# Design review: a minibinder for a Streptomyces SRPBCC family protein

Target, an SRPBCC family protein from Streptomyces: MPAAAVSLAADCRAGPAGCYDLYTYGYTLGLHPFTGPDAVRRQLTDHFWLFPVSGGCAGRIRAGARCELLGGNPVEVEYIGDDFFQINTLPGHQLGRGMHIRFAFSRTLGFHTMTVRAWQDRPTDCTGEAFCNGVNRAFAWVTWRVLAKTLRFTAYAA

Starting binder: MDFFRRFRDPLRELASFFANIARQVRREARRNGGGSSSVRRFLRDIAPDLIELFIIFFLFFRRHRR

Co-folded model of the target and the binder:
Amino acid sequence: MPAAAVSLAADCRAGPAGCYDLYTYGYTLGLHPFTGPDAVRRQLTDHFWLFPVSGGCAGRIRAGARCELLGGNPVEVEYIGDDFFQINTLPGHQLGRGMHIRFAFSRTLGFHTMTVRAWQDRPTDCTGEAFCNGVNRAFAWVTWRVLAKTLRFTAYAA
Amino acid sequence: MDFFRRFRDPLRELASFFANIARQVRREARRNGGGSSSVRRFLRDIAPDLIELFIIFFLFFRRHRR
Repeated sequence: MPAAAVSLAADCRAGPAGCYDLYTYGYTLGLHPFTGPDAVRRQLTDHFWLFPVSGGCAGRIRAGARCELLGGNPVEVEYIGDDFFQINTLPGHQLGRGMHIRFAFSRTLGFHTMTVRAWQDRPTDCTGEAFCNGVNRAFAWVTWRVLAKTLRFTAYAA
Repeated sequence: MDFFRRFRDPLRELASFFANIARQVRREARRNGGGSSSVRRFLRDIAPDLIELFIIFFLFFRRHRR
């Protein structure tokens, strides 16, 4: 095996391949056969107060925006696509920098799902440690469940 | 290590998060002609989740108490 390729560097902005995968959670948003998943994404990114933020972003966001999530944890918006958006943690975040979280929206046979996938460039002191990462995963699971319930209420109301 | 201070403030942040959600859900209900009962049902539906977030914090705080 050739030694020494120094690595690197999977481009973790693009996806979790070659990166430190943290979790993938799915949340049902219900049966809404006449709404596109892009509309759900727009509802969230046009009204970002729905997101668990504490500062920096409250309305329509765009790629490159910087926000503070719960606890003052800084993130940037990496991508806004048709039916997904993705954030990345910045220096000062309690879970360490370089954690990418993608929120993807899909519709299958009229049923909507929000899929939340998180991965990191490399493990940090917290996410590389079983207890601290366990807290991260548990807190994330419930936090995004609240977001999903809020979207069920707000994204499909006429 | 300053774990206790690090996690005390998230309780305040959870309260702020809940208040923000409640405010915005009331705004959406008004736009759609919805009454206060639909907002109350929604808030009742997320209350267990907020309790669960608090419990996760409490267990984490307890394990890191000196």

All structures and binding outcomes here are computed predictions, not measurements.

## Helix 2 and the interface edges

F60→Q with R63→M on the binder leaves predicted binding about level with the starting design, which remains the running best. In helix 2, F60 rests on target F131 and V135, whereas Q60 only grazes target L95 and V135. M63 keeps the arginine's contact with target F131 and adds C132 and V135, so one nonpolar side chain may compensate for the loss of another.

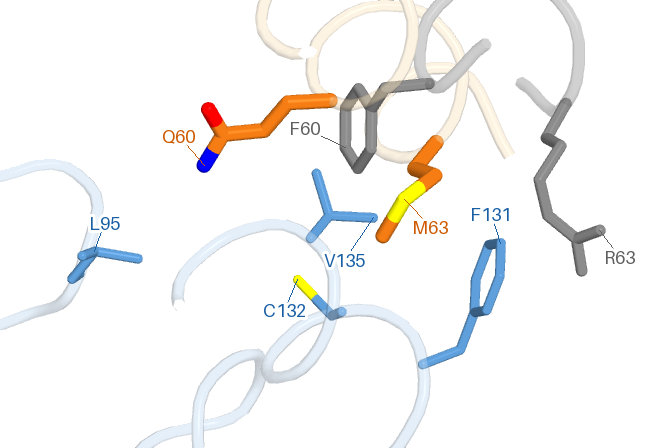
F60→Q and R63→M beside target L95, F131, C132 and V135, with old side chains gray, new ones orange and target residues blue. Dashes in these pictures mark polar contacts in a single prediction; the text counts only contacts that most of the models share.

Taken together, R6→H and E52→G appear to disfavor binding in the model. Binder R6 lies against target Q94, while E52 touches target V142 and forms a salt bridge with R145. The variant cannot be placed reliably, but glycine removes the charge and may loosen helix 2.

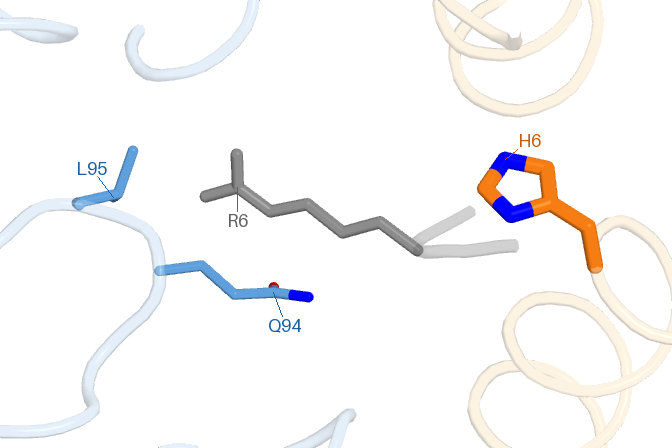
R6→H near target Q94 and L95, with the variant laid onto the earlier pose.

By the model's reckoning, the R6→Q, R63→A variant binds about as well as the running best, which is retained. Q6 loses steady contact with target Q94, while A63 still reaches target F131 in a shifted pose. Neither arginine seems essential, which makes E52→G the likelier cause of the previous loss.

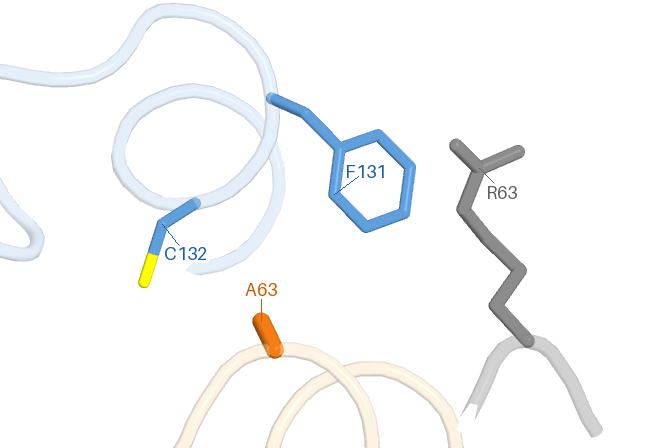
R63→A near target F131 and C132, with the old binder laid onto the new pose.

I46→R with F60→Y on the binder takes predicted binding below the running best. Binder I46 leans on target K149, so arginine would bring like charges together, while Y60 adds a hydroxyl near nonpolar target F131 and V135. Without a dependable pose, either explanation is tentative.

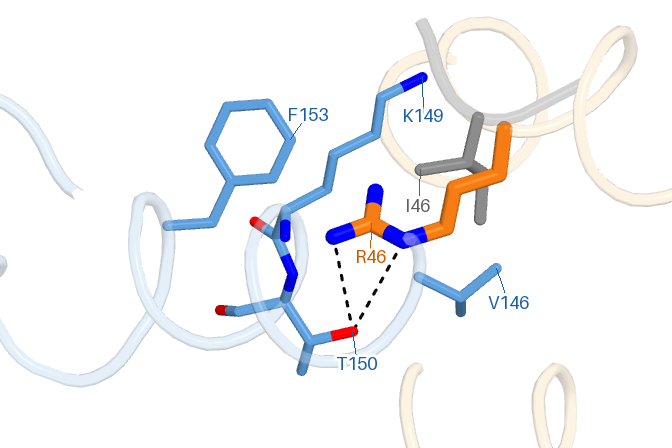
I46→R beside target V146, K149, T150 and F153.

As a group, I46→Y, F60→P and R63→K appear to weaken predicted binding. The original residues meet target K149, F131 and V135, and the new contacts are uncertain. Proline is a plausible culprit because it interrupts a helix's backbone hydrogen bonds, though tyrosine may also crowd position 46.

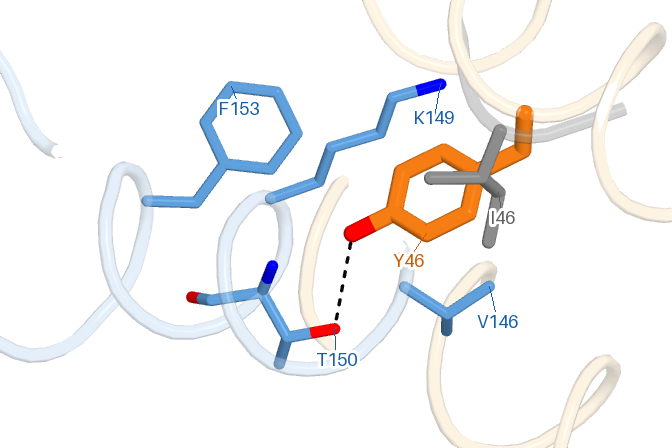
I46→Y beside target V146, K149, T150 and F153.

## The central face and the rim at target W49

The model rates the F17→H, Q24→L, F42→E variant a weaker binder than the running best. Binder F17 sits among target P52, L70 and V146, Q24 against target W49, and F42 across target K149, T150 and F153. No clear arrangement emerges for the variant, but making both phenylalanines polar probably sacrifices hydrophobic packing.

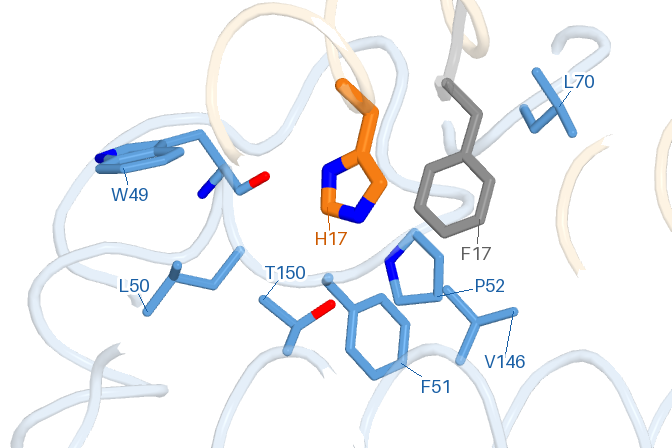
F17→H among target W49, L50, F51, P52, L70, V146 and T150.

With D45→S and L53→A on the binder, predicted binding drops against the running best. D45 forms a salt bridge and a backbone hydrogen bond with target K149, and L53 covers target F139 and V142. The variant's pose is unresolved, but serine cannot supply the charge and alanine likely leaves a gap.

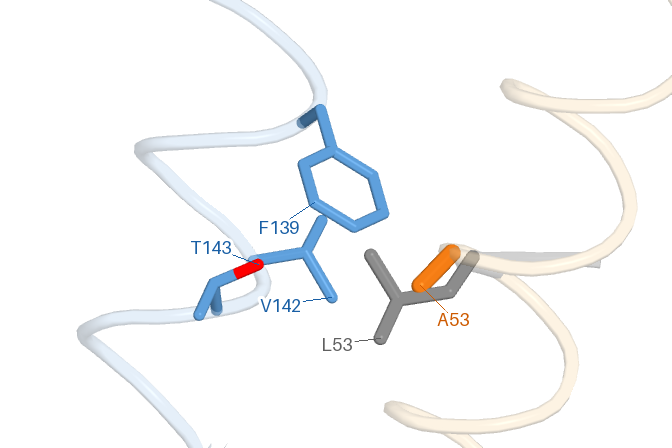
L53→A beside target F139, V142 and T143.

As a pair, E28→I and I56→L appear to favor binding in the model. In helix 1, E28 only skims target Q43 and T154, whereas I28 settles against target W49 and T154. In helix 2, L56 keeps the contact with target A138 and adds F139, while binder F57 gains target L70 and G71. Broader nonpolar coverage may explain the gain, and both substitutions enter the running best.

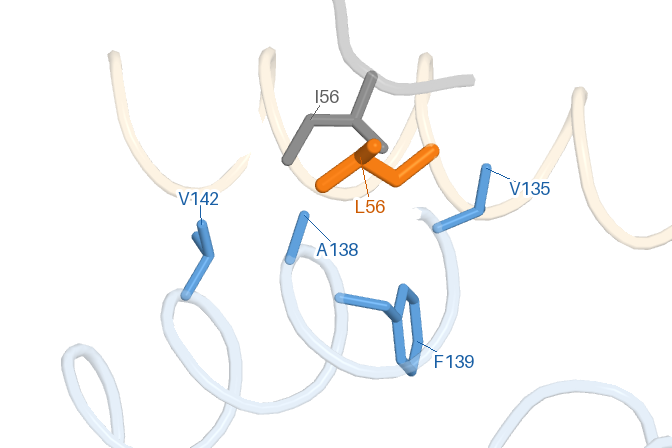
I56→L beside target V135, A138, F139 and V142.

The L14→E, N20→S variant is computed to bind more weakly than the running best. Binder L14 lightly touches target L70, and E14 finds no steady partner. Binder position 20 trades a now marginal contact with target W49 for packing on L70. The pose shifts and, despite some new contacts, binder F17 loses target P52, V25 loses target F153 and F42 loses target K149, which may account for the decline.

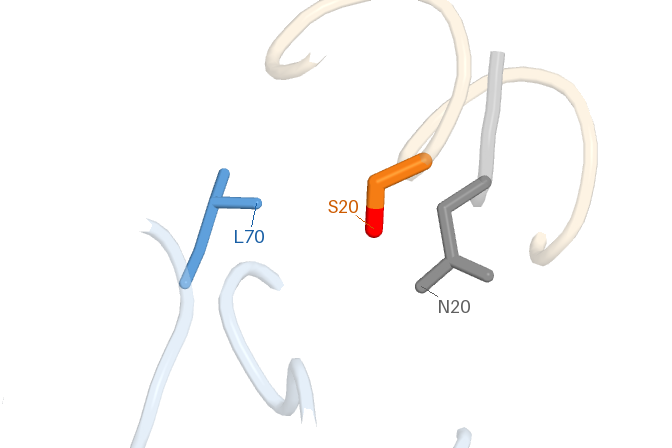
N20→S near target L70, with the old binder laid onto the new pose.

F17→H, F42→T and F57→Y on the binder send predicted binding far below the running best. F17 and F42 cover the target patches around L70 and F153, and F57 meets target L70, G71 and F139. The model finds no convincing placement for the variant. This echoes the earlier loss with polar residues at 17 and 42, but the individual effects cannot be separated.

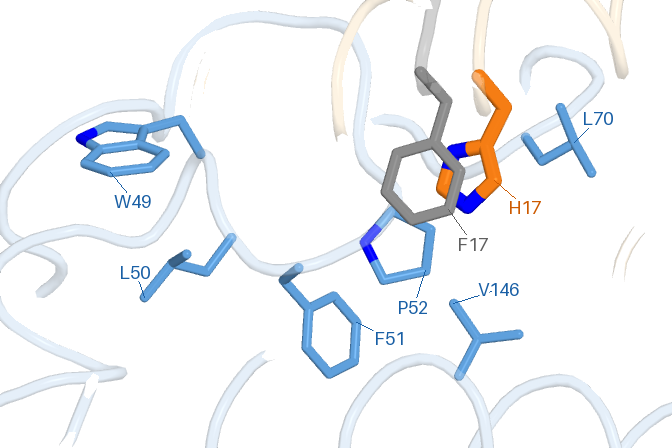
F17→H among target W49, L50, F51, P52, L70 and V146.

Taken together, F42→M and L50→D appear to disfavor modelled binding strongly. Methionine removes the ring lying across target K149, T150 and F153. Binder L50 has no stable target contact, so aspartate there may instead disturb packing between the binder's own helices. There is no trustworthy pose to check either idea against.

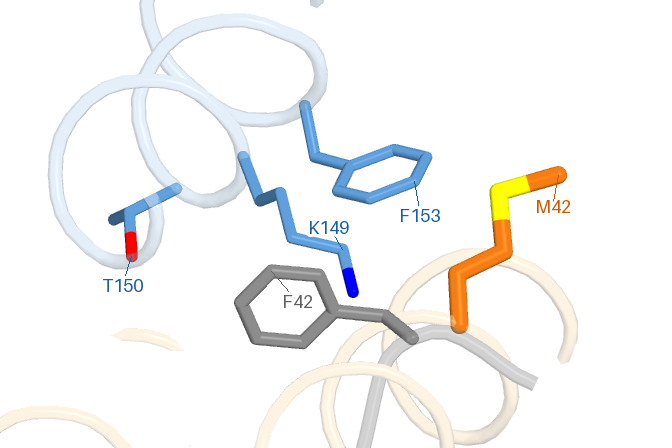
F42→M beside target K149, T150 and F153.

By the model's reckoning, the D49→F, R66→K variant is a far weaker binder than the running best. Binder D49 forms salt bridges with target R145 and K149, whereas the terminal R66 merely brushes target D125. The new contacts are uncertain, but replacing a well-paired carboxylate with a bulky ring is the likelier cause.

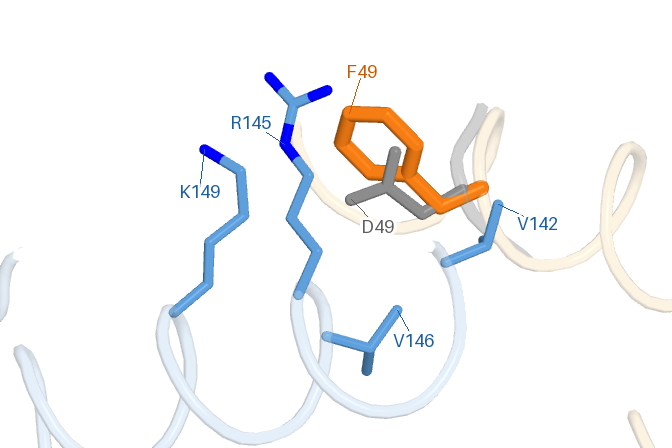
D49→F beside target V142, R145, V146 and K149.

## The target's loops

P10→F, N20→R and F57→Y on the binder lift predicted binding far above the running best. P10 has no lasting target contact, while F10 reaches target L70, G71 and F139, and removing proline may also steady helix 1. Where N20 hardly meets target W49, R20 lies against it and hydrogen-bonds to the backbone of target W49, F51 and V53. Arginine's long reach and hydrogen-bond donors suit exposed backbone carbonyls.

Binder Y57 keeps target F139, gives up L70 and G71, and hydrogen-bonds to target Q94. Its presence here suggests that tyrosine is not the main problem in the earlier variant with H17 and T42. No substitution can be credited alone, and all three are carried forward.

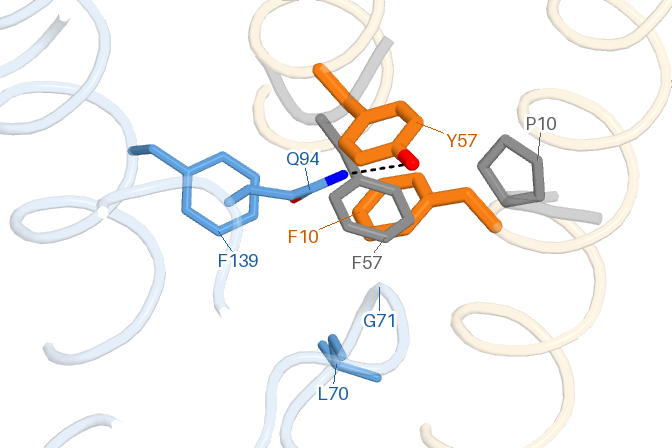
F57→Y and P10→F beside target L70, G71, Q94 and F139.

In combination, S37→E and F61→L appear to improve predicted binding. Neither serine nor glutamate at binder position 37 holds a target contact, and L61 only grazes target Q94, where F61 packs against it. Binder F17 gains target F51, but the contacts at the substituted positions do not explain the improvement. Both join the running best.

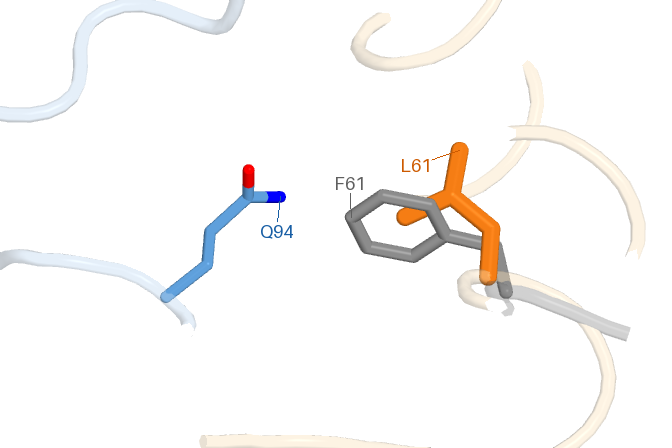
F61→L beside target Q94.

## The patch around target T150 and F153

The model judges the I21→V, S38→D variant a weaker binder than the running best. Binder I21 contacts target W49, L50 and T150, but the shorter valine keeps only T150, and binder R20 loses its hydrogen bond to the backbone of target F51. Position 38 stays at the fringe of target F153 either way, so the lost methyl group at 21 is the more visible explanation.

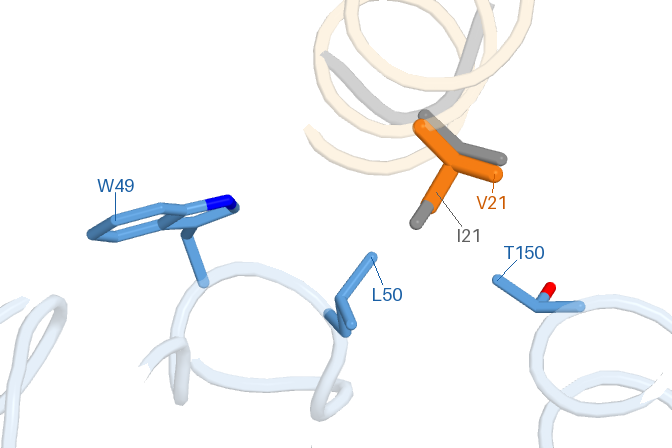
I21→V beside target W49, L50 and T150.

S38→D with F42→T on the binder lowers predicted binding relative to the running best. F42 spans target K149, T150 and F153, while T42, like either residue at 38, scarcely reaches F153. Binder I21 also loses target W49 and T150, suggesting that the ring supports neighboring packing. S38→D is shared with the previous variant, so it may contribute to both losses.

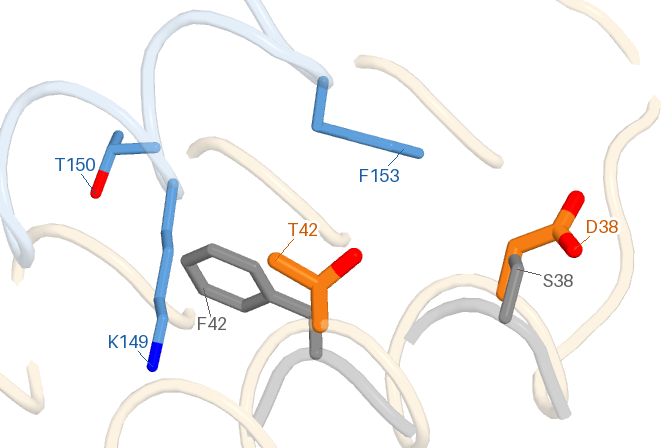
F42→T and S38→D near target K149, T150 and F153.

Taken as a set, L14→S, F42→T and L59→I appear to disfavor computed binding. Binder position 14 remains marginal to target L70, and I59 picks up target F131 where L59 has no steady partner. T42 again gives up the ring's packing, and binder I21 again loses target W49. These losses seem to outweigh the gains, which include binder I28 reaching target F153.

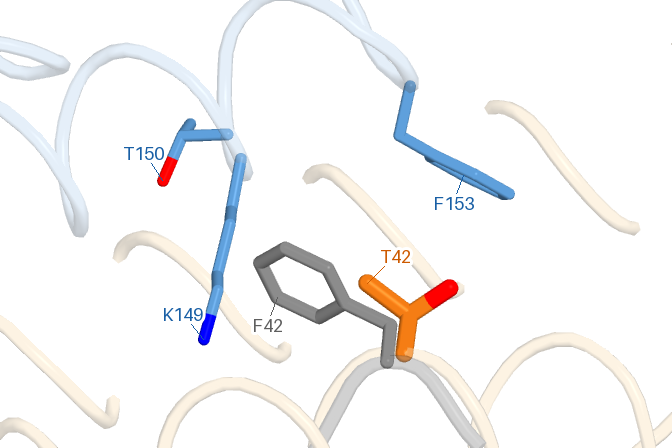
F42→T beside target K149, T150 and F153.

## The interface as a whole

The best design overall carries P10→F, N20→R, E28→I, S37→E, I56→L, F57→Y and F61→L. It is predicted to bind far better than the starting design, with a confidently modelled interface.

Final binder: MDFFRRFRDFLRELASFFARIARQVRRIARRNGGGSESVRRFLRDIAPDLIELFILYFLFLRRHRR

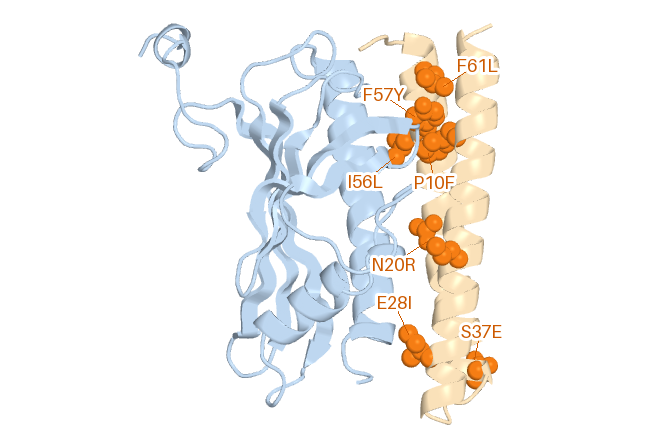
The final complex, with the target pale blue, the binder pale orange and side chains that differ from the start as orange spheres.

The predictions favor a broad hydrophobic face spread over both binder helices. Aromatic F10 and F17 cover the region around target L70, F42 spans target K149 to F153, I21 and I28 meet target W49, and L53 and L56 cover target F139. Polar side chains fit where they have specific partners: acidic D45, D49 and E52 opposite target R145 and K149, R20 along the target backbone from W49 to V53, and Y57 at target Q94. Binder positions 6 and 63 look more tolerant.

The predictions disfavor smaller or polar replacements for binder F17 and F42, shorter side chains at 21 and 53, and removal of the acids facing the target's basic residues. Glycine or proline within helix 2, a positive charge at 46 and an acid at 14, 38 or 50 also accompany losses. Every variant combines substitutions, so these preferences for individual positions remain inferences.